# Recognition of a prolyl isomerase by a minibinder

An arginine on a loop of the target, a peptidyl-prolyl cis-trans isomerase from Myxococcia, offers both a long side chain to lie against and a backbone for hydrogen bonding. An 81-residue minibinder meets it with a strand and rests a helix on the neighbouring target helix. All structures here are predicted, and every binding outcome is computed from them rather than measured.

Target: MATIETRMGNFSCELLSREAPVTVANFVGLARGLRDFWDPTAGRWVRRPFYDGSIFHRVIPDFMIQGGDILRSGMGGPGFEFADENVQGHNAPGLLCMANHGPNTNGGQFFITEVAKPHLDGSYSIFGRCTPADLVRRITAVERDPRDMPVEAVVIDHIRISRR

Starting binder: MRIRIDGEELGPDDIMDYDEYVNYVMTHEVKTYDVDIEFEGEVLRSKAVLIPKGEDDRLALAVIDDEVYVLDVEELEEAVR

The predicted pose of the binder on its target:
């Protein structure tokens, strides 16, 4: 179970540790600060909860909200990548998925679907299911700039991991 | 292919701490395999995670209900051969 704590409210996410065990392990490790990651602004490896203070930098109504970038731009990652897993079944709102820039390029960025998007099948790892669905809709409804970034930042304060 | 986890005889070497599992995954190049696992009288479609720890030392795991179970490496490797 992951609780994604945001300025606009909390997501409660069931992590699919049986279906996506490697993806879930990497997400948990980054969220809890269990591994060094590359901080390109600092120019060194650092160890802290990776997602603290990041934002949902790209929100698109009738699609998804995307975040988890320490650069707050969509260009950042933790300095390592891992393979795709569980890439079928983008058939519901609230799916927690890894963002990427091609096959087997999962880093730290993730998105949460607002609606089913079956055309994503084969390309994006699904590793969780989040509630409430209306929080995604409220976030996609905010004012955005031309690059789909919220004008007032939607900050991820912390991602809390709990057993269940 | 089918792997059995028998709860009758689970010792300390049959279950791994989840934080230890996370550390292995984040520090090694791991492989996953789609397997059917018999668990508590049910057959579950699951992933098995294979972690090379050294030249001849390998670790096979499955995560079920947030617990990390140690699998028989030779059984897994035979099943995927």
């Amino acid at each position: 179970m992951a609780t994604i704590e945001t300025r606009m409210g909390n997501f409660s996410c069931e992590l699919l540790s049986r279906e996506a065990p490697v993806t879930v392990a990497n997400f948990v490790g980054l969220a809890r600060g269990l591994r060094d990651f590359w901080d390109p602004t600092a120019g060194r490896w650092v160890r802290r909860p990776f997602y603290d203070g990041s934002i949902f930098h790209r929100v698109i109504p009738d699609f998804m909200i995307q975040g988890g970038d320490i650069l707050r731009s969509g260009m950042g990652g933790p300095g390592f990548e891992f393979a795709d897993e569980n890439v079928q079944g983008h058939n519901a709102p609230g799916l927690l998925c890894m963002a990427n820039h091609g096959p087997n390029t999962n880093g730290g960025q993730f998105f949460i679907t607002e609606v089913a998007k079956p055309h994503l099948d084969g390309s994006y790892s699904i590793f969780g299911r989040c509630t409430p669905a209306d929080l995604v809709r409220r976030i996609t409804a905010v004012e955005r700039d031309p690059r789909d970034m919220p004008v007032e930042a939607v900050v991820i304060d912390h991602i809390r991991i709990s057993r269940r | 292919m089918r792997i059995r986890i028998d709860g009758e005889e689970l010792g300390p070497d049959d279950i791994m701490d989840y934080d230890e599992y996370v550390n292995y995954v984040m520090t090694h190049e791991v492989k996953t395999y789609d397997v059917d696992i018999e668990f508590e009288g049910e057959v579950l479609r699951s992933k098995a995670v294979l972690i090379p720890k050294g030249e001849d030392d390998r670790l096979a795991l499955a995560v079920i209900d947030d617990e990390v179970y140690v699998l028989d490496v030779e059984e897994l490797e035979e099943a995927v051969r």

The arginine is target R18. Below, residues belong to the binder unless assigned to the target, and the starting binder is the first lead.

## R45→K/E67→D

The backbone of R45 hydrogen-bonds to target R18, and E67 forms a salt bridge with target R163. If the binder takes on these substitutions, its predicted engagement is preserved. Both interactions survive, plausibly because backbone and charge are conserved, though D66 loses its bond to target S17. The current lead stays.

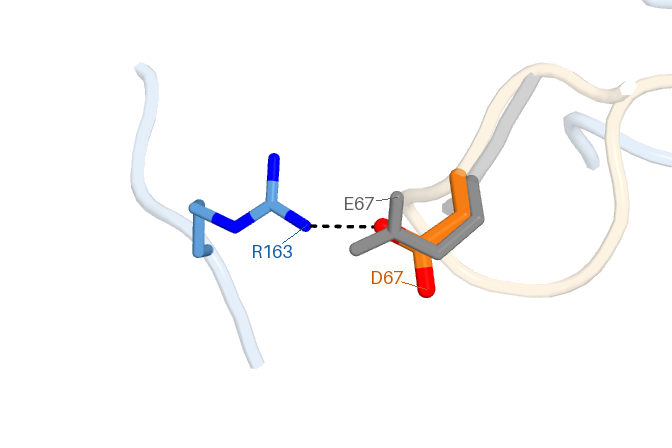
E67→D beside target R163, with the old side chain gray, the new one orange and the target blue. Each close-up shows one of several predicted models, with close polar atoms joined by dashes; the description keeps to bonds found in a majority of the models.

## R45→D/V63→H

R45 bonds to target R18, while V63 rests against target S17 and P21. For predicted binding, this pair is detrimental. Neither replacement keeps a steady contact, and S46 leaves target R18. Histidine may fit valine's place poorly, but the charge reversal could also contribute. Both are discarded.

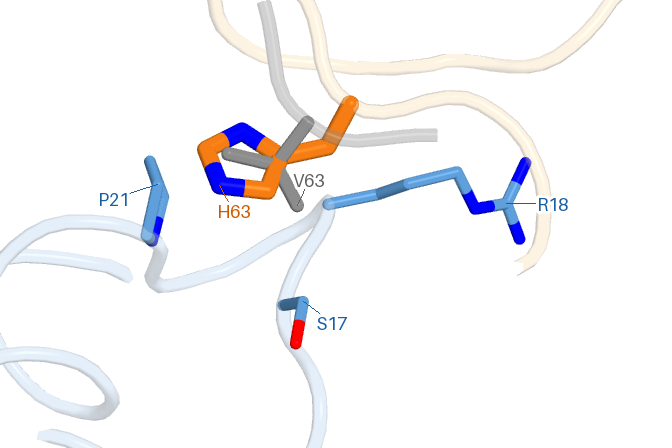
V63→H with target S17, R18 and P21.

## Y21→F/K47→R

Y21 lies on target P21 and A25, hydrogen-bonding to the proline's backbone. K47 pairs backbones with target R18 and touches target E19 and P21. What these substitutions produce is tighter predicted binding, and the design becomes the current lead.

F21 keeps the packing without the hydrogen bond, while R47 adds a salt bridge to target E85. Arginine's longer reach is a likely explanation, although neither change is tested alone.

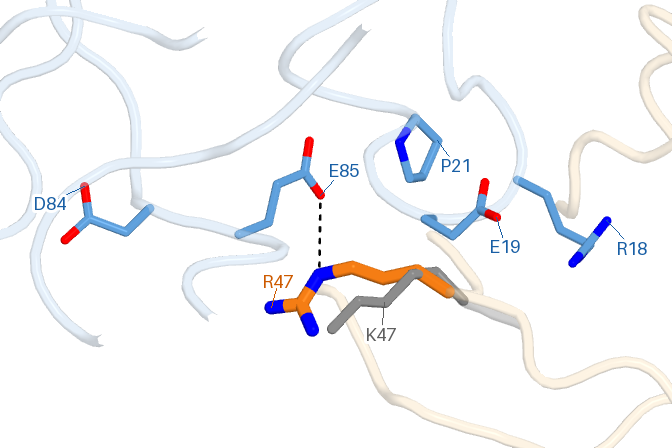
K47→R with target R18, E19, P21, D84 and E85.

## V25→Y/R45→N

V25, on the helix, contacts target V22 and A25; R45 bonds to target R18. Provided both substitutions are present, the binder's hold is expected to loosen greatly. N45 keeps the backbone bond. Y25 gains hydrogen bonds to target N26 and R35, but M26 loses its bond to target R35 and its packing against target N26 and F80. The ring seems to crowd its neighbour, and the current lead stays.

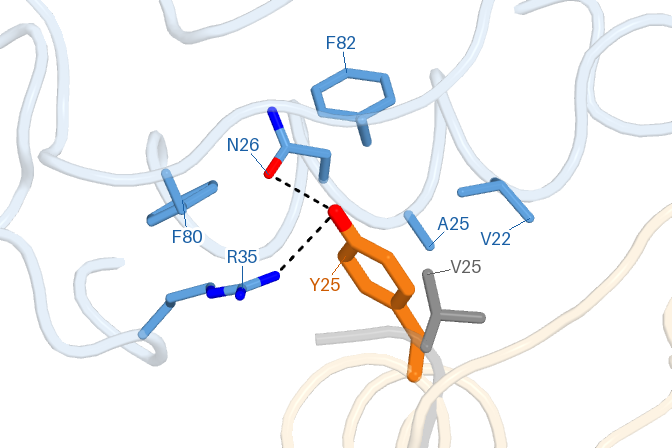
V25→Y with target V22, A25, N26, R35, F80 and F82.

## P12→V/Y24→A/S46→G/P52→D

Of these four, only S46 steadily touches the target, at R18. In the prediction, the set seems to help binding, and all four enter the current lead. G46 merely grazes target R18 and E19, while I37 reaches that arginine and D66 regains target S17. Glycine may make room for the arginine, or removing two strand prolines may benefit the fold.

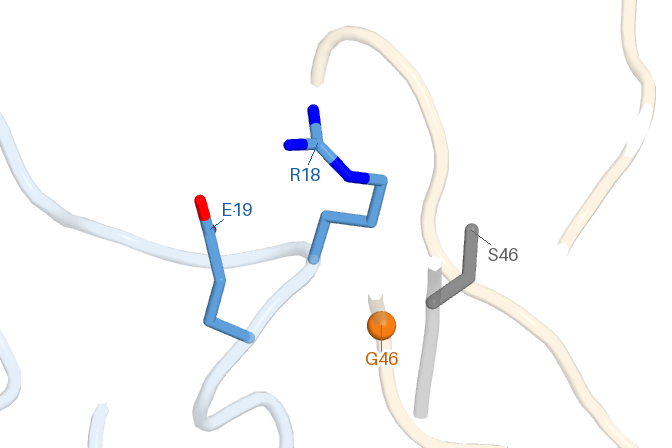
S46→G with target R18 and E19.

## L44→N/G46→W

L44 lies against target R18, which G46 only brushes. If the binder takes on this pair, its modelled engagement is severely impaired. W46 contacts target R18 and E19, but the arginine loses its contacts with positions 37 and 44 and its bond to the R45 backbone. Despite a new salt bridge from D65 to target R18, the indole probably obstructs a close fit. Neither substitution is kept.

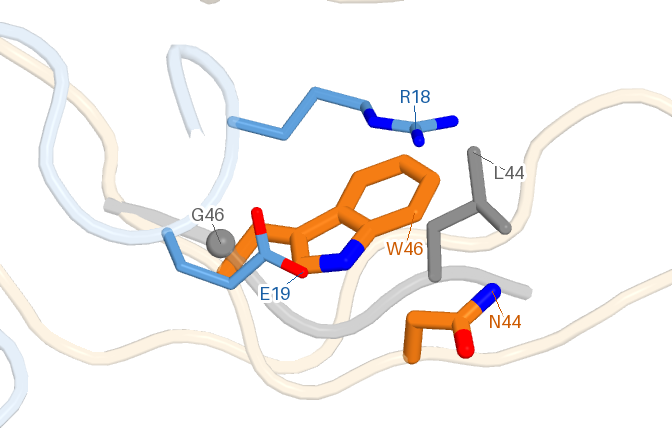
L44→N/G46→W with target R18 and E19.

## G46→F/D65→S

G46 skims target R18 and E19; D65, in a loop, has no steady partner. For computed binding, the pair is strongly detrimental and is dropped. F46 meets target R18, which again loses I37 and the R45 backbone bond. Since L44 is retained this time, bulk at 46 is the likelier cause.

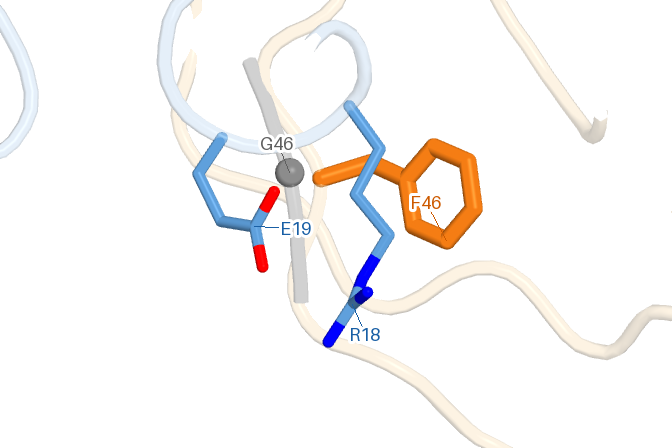
G46→F with target R18 and E19.

## L44→I/R47→Q/V63→Q/D66→Y

L44 and R47 engage target R18, with R47 also bridging to target E85. V63 covers target S17 and P21, and D66 bonds to target S17 and R163. What this set produces is weaker predicted binding, so the current lead stays. The binder docks differently, with Y66 against target V28 and I161. Losing both the backbone pairing and the salt bridge at 47 may help explain the decline.

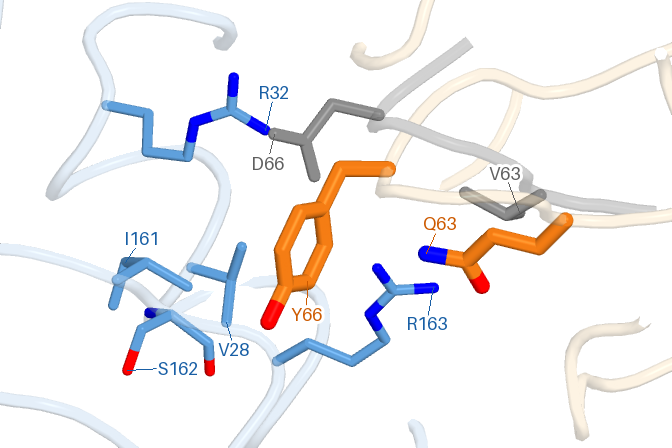
V63→Q/D66→Y with target V28, R32, I161, S162 and R163, the old binder superimposed on the new pose.

## V25→A/V63→D

V25 touches target V22 and A25, and V63 touches target S17 and P21. With both substitutions present, the binder's hold is expected to loosen. The binder shifts: its A25 scarcely reaches target V22, D63 finds no steady partner, and D19 loses its salt bridge to target R32. Reduced nonpolar packing is a plausible cause, and both valines stay.

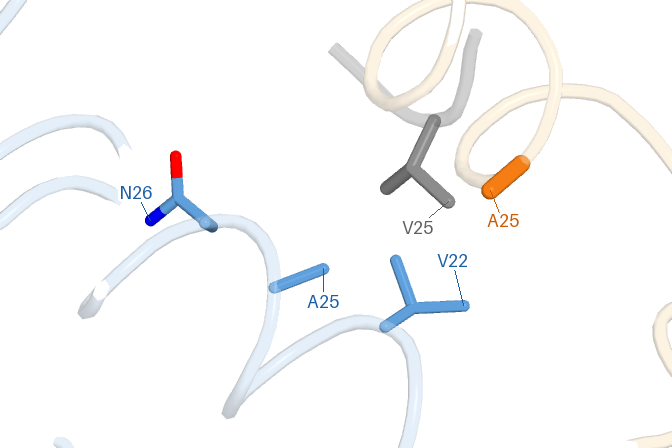
V25→A with target V22, A25 and N26.

## V22→Y/V30→E/V63→R/D66→E

Binder V22 sits on target A25, and V30 brushes target V22. V63 and D66 both contact target S17. Computationally, this set seems to hurt binding badly, and it is discarded. The binder cannot be placed reliably, so no contacts are available to explain the loss.

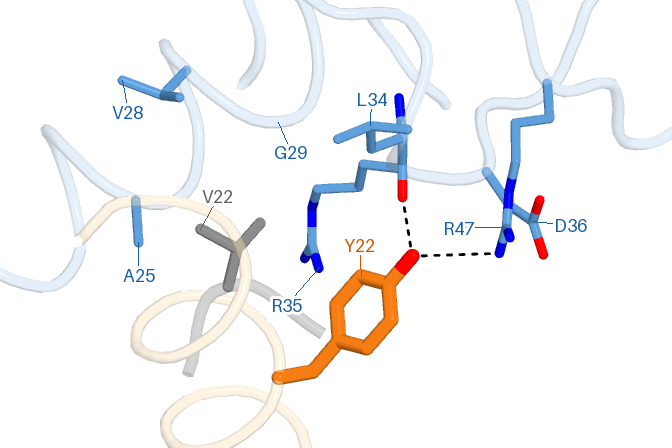
Binder V22→Y with target A25, V28, G29, L34, R35, D36 and R47.

## M26→L/R47→H

M26 nestles among target N26, G29, R35 and F80, while R47 links target R18 and E85. If the binder takes on this pair, its predicted engagement is about the same. L26 trades target F80 for L34 and loses the backbone bond to target R35. H47 keeps the backbone pairing but gives up the salt bridge. New hydrogen bonds, from H47 to target E19 and T32 to target E85, may compensate. The current lead stays.

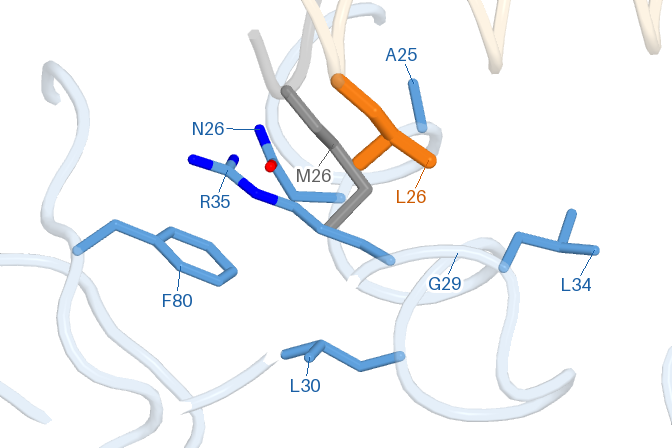
M26→L with target A25, N26, G29, L30, L34, R35 and F80.

## D19→F/G46→W

D19 pairs with the charge of target R32, and G46 lightly touches target R18 and E19. For predicted binding, the combination is strongly detrimental and is rejected. F19 exchanges the salt bridge for packing against target V28, R32 and L34. W46 meets target R18, which once more loses I37 and the R45 bond, suggesting the same obstruction.

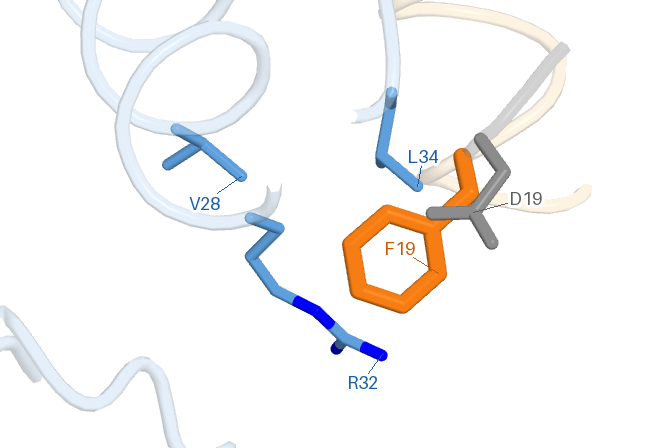
D19→F with target V28, R32 and L34.

## A62→F/D66→Y

A62 has no steady contact, while D66 hydrogen-bonds to target S17 and R163. What this pair produces is tighter modelled binding, and both join the current lead.

Y66 lies against target S17, bonds to it through its own backbone, and also bonds to the backbone of target M1. I64 replaces I37 against target R18. Tyrosine's reach may account for the gain, though F62, still without a steady partner, could act indirectly.

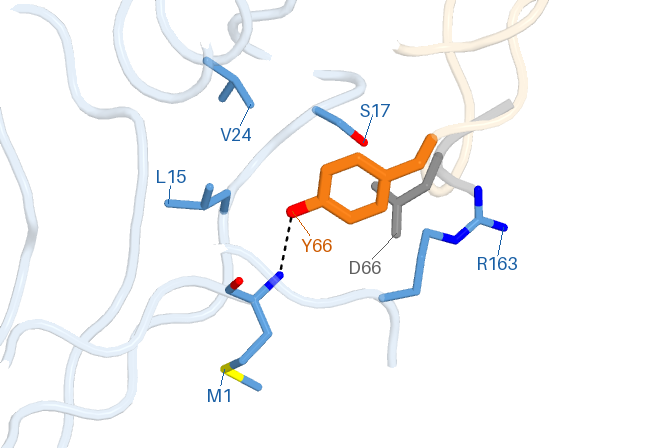
D66→Y with target M1, L15, S17, V24 and R163.

## Y18→M/R45→H

Y18 now only grazes target V24, A25 and V28; R45 bonds to target R18. Provided these substitutions are present, the predicted hold loosens sharply. H45 keeps its bond, M18 has no steady contact, and V63, I64 and Y66 each lose an interaction. The local contacts do not explain so large a drop. The current lead stays.

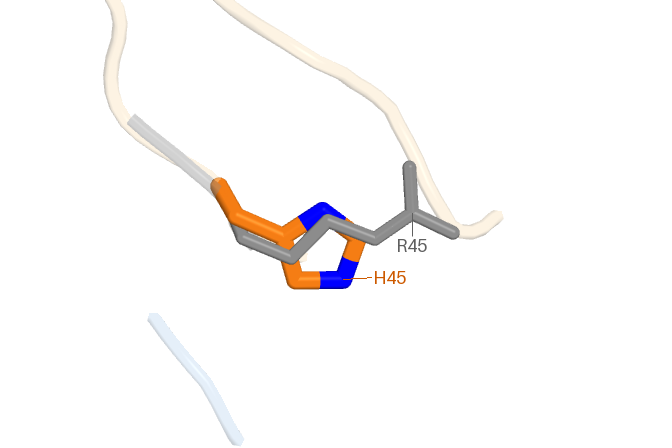
R45→H, with no target residue near enough to draw.

## M26→T/G46→Y

M26 spans target N26, G29, L30, R35 and F80, and G46 skims target R18 and E19. In the model, this pair seems to hurt binding greatly, and it is dropped. T26 retains only target N26 and R35, while Y46 meets target R18 as I64 leaves it. Threonine is probably too short, and tyrosine too large.

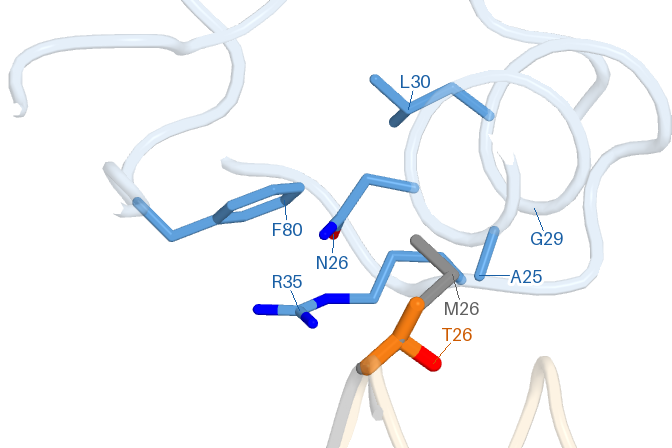
M26→T with target A25, N26, G29, L30, R35 and F80.

## D19→Y/V25→S/G46→E/Y66→D

D19 bridges to target R32, V25 covers target V22 and A25, G46 borders target R18, and Y66 engages target M1 and S17. If the binder takes on all four substitutions, its engagement is predicted to be severely impaired. No dependable arrangement emerges, so the loss cannot be traced to particular contacts. None is kept.

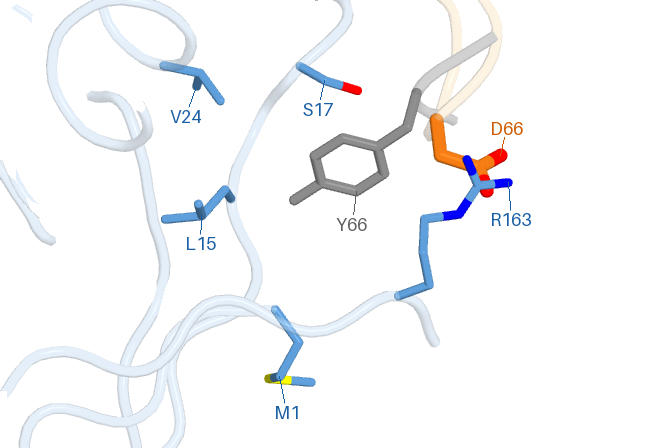
Y66→D with target M1, L15, S17, V24 and R163, the variant superimposed on the earlier design's pose.

## The resulting binder

The best design carries P12→V/Y21→F/Y24→A/S46→G/K47→R/P52→D/A62→F/D66→Y. Its interface is confidently modelled, and its predicted binding is far better than the starting binder's.

Final binder: MRIRIDGEELGVDDIMDYDEFVNAVMTHEVKTYDVDIEFEGEVLRGRAVLIDKGEDDRLALFVIDYEVYVLDVEELEEAVR

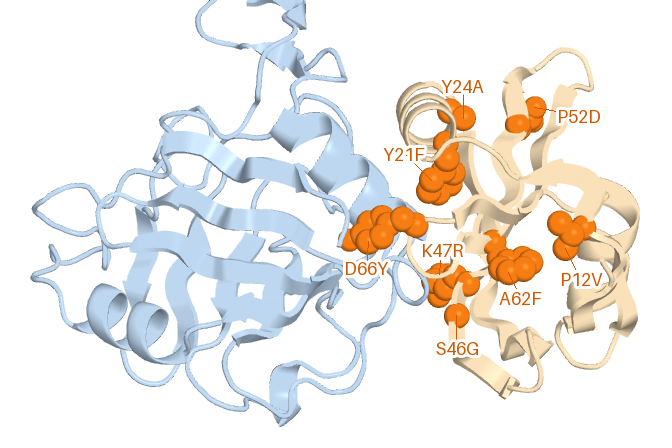
The final complex, with the target pale blue, the binder pale orange and side chains that differ from the start as orange spheres.

## What the target favors

The predictions favor a strand hydrogen-bonded to target R18 through the backbones of positions 45 and 47, with leucine at 44 and glycine at 46. Arginine at 47 reaches target E85, though histidine is tolerated alongside leucine at 26.

On the helix, they favor an aromatic ring at 21, compact valines at 22 and 25, a long nonpolar side chain at 26, and aspartate at 19 facing target R32. Valine at 63, tyrosine at 66 and an acidic residue at 67, opposite target R163, complete the interface.

Because substitutions always come in groups, these preferences are inferences. The clearest thing to avoid is bulk at 46, which accompanies a large predicted loss every time. The predictions also disfavor polar or charged residues at 63, larger or smaller residues at 25, and a short polar side chain at 26.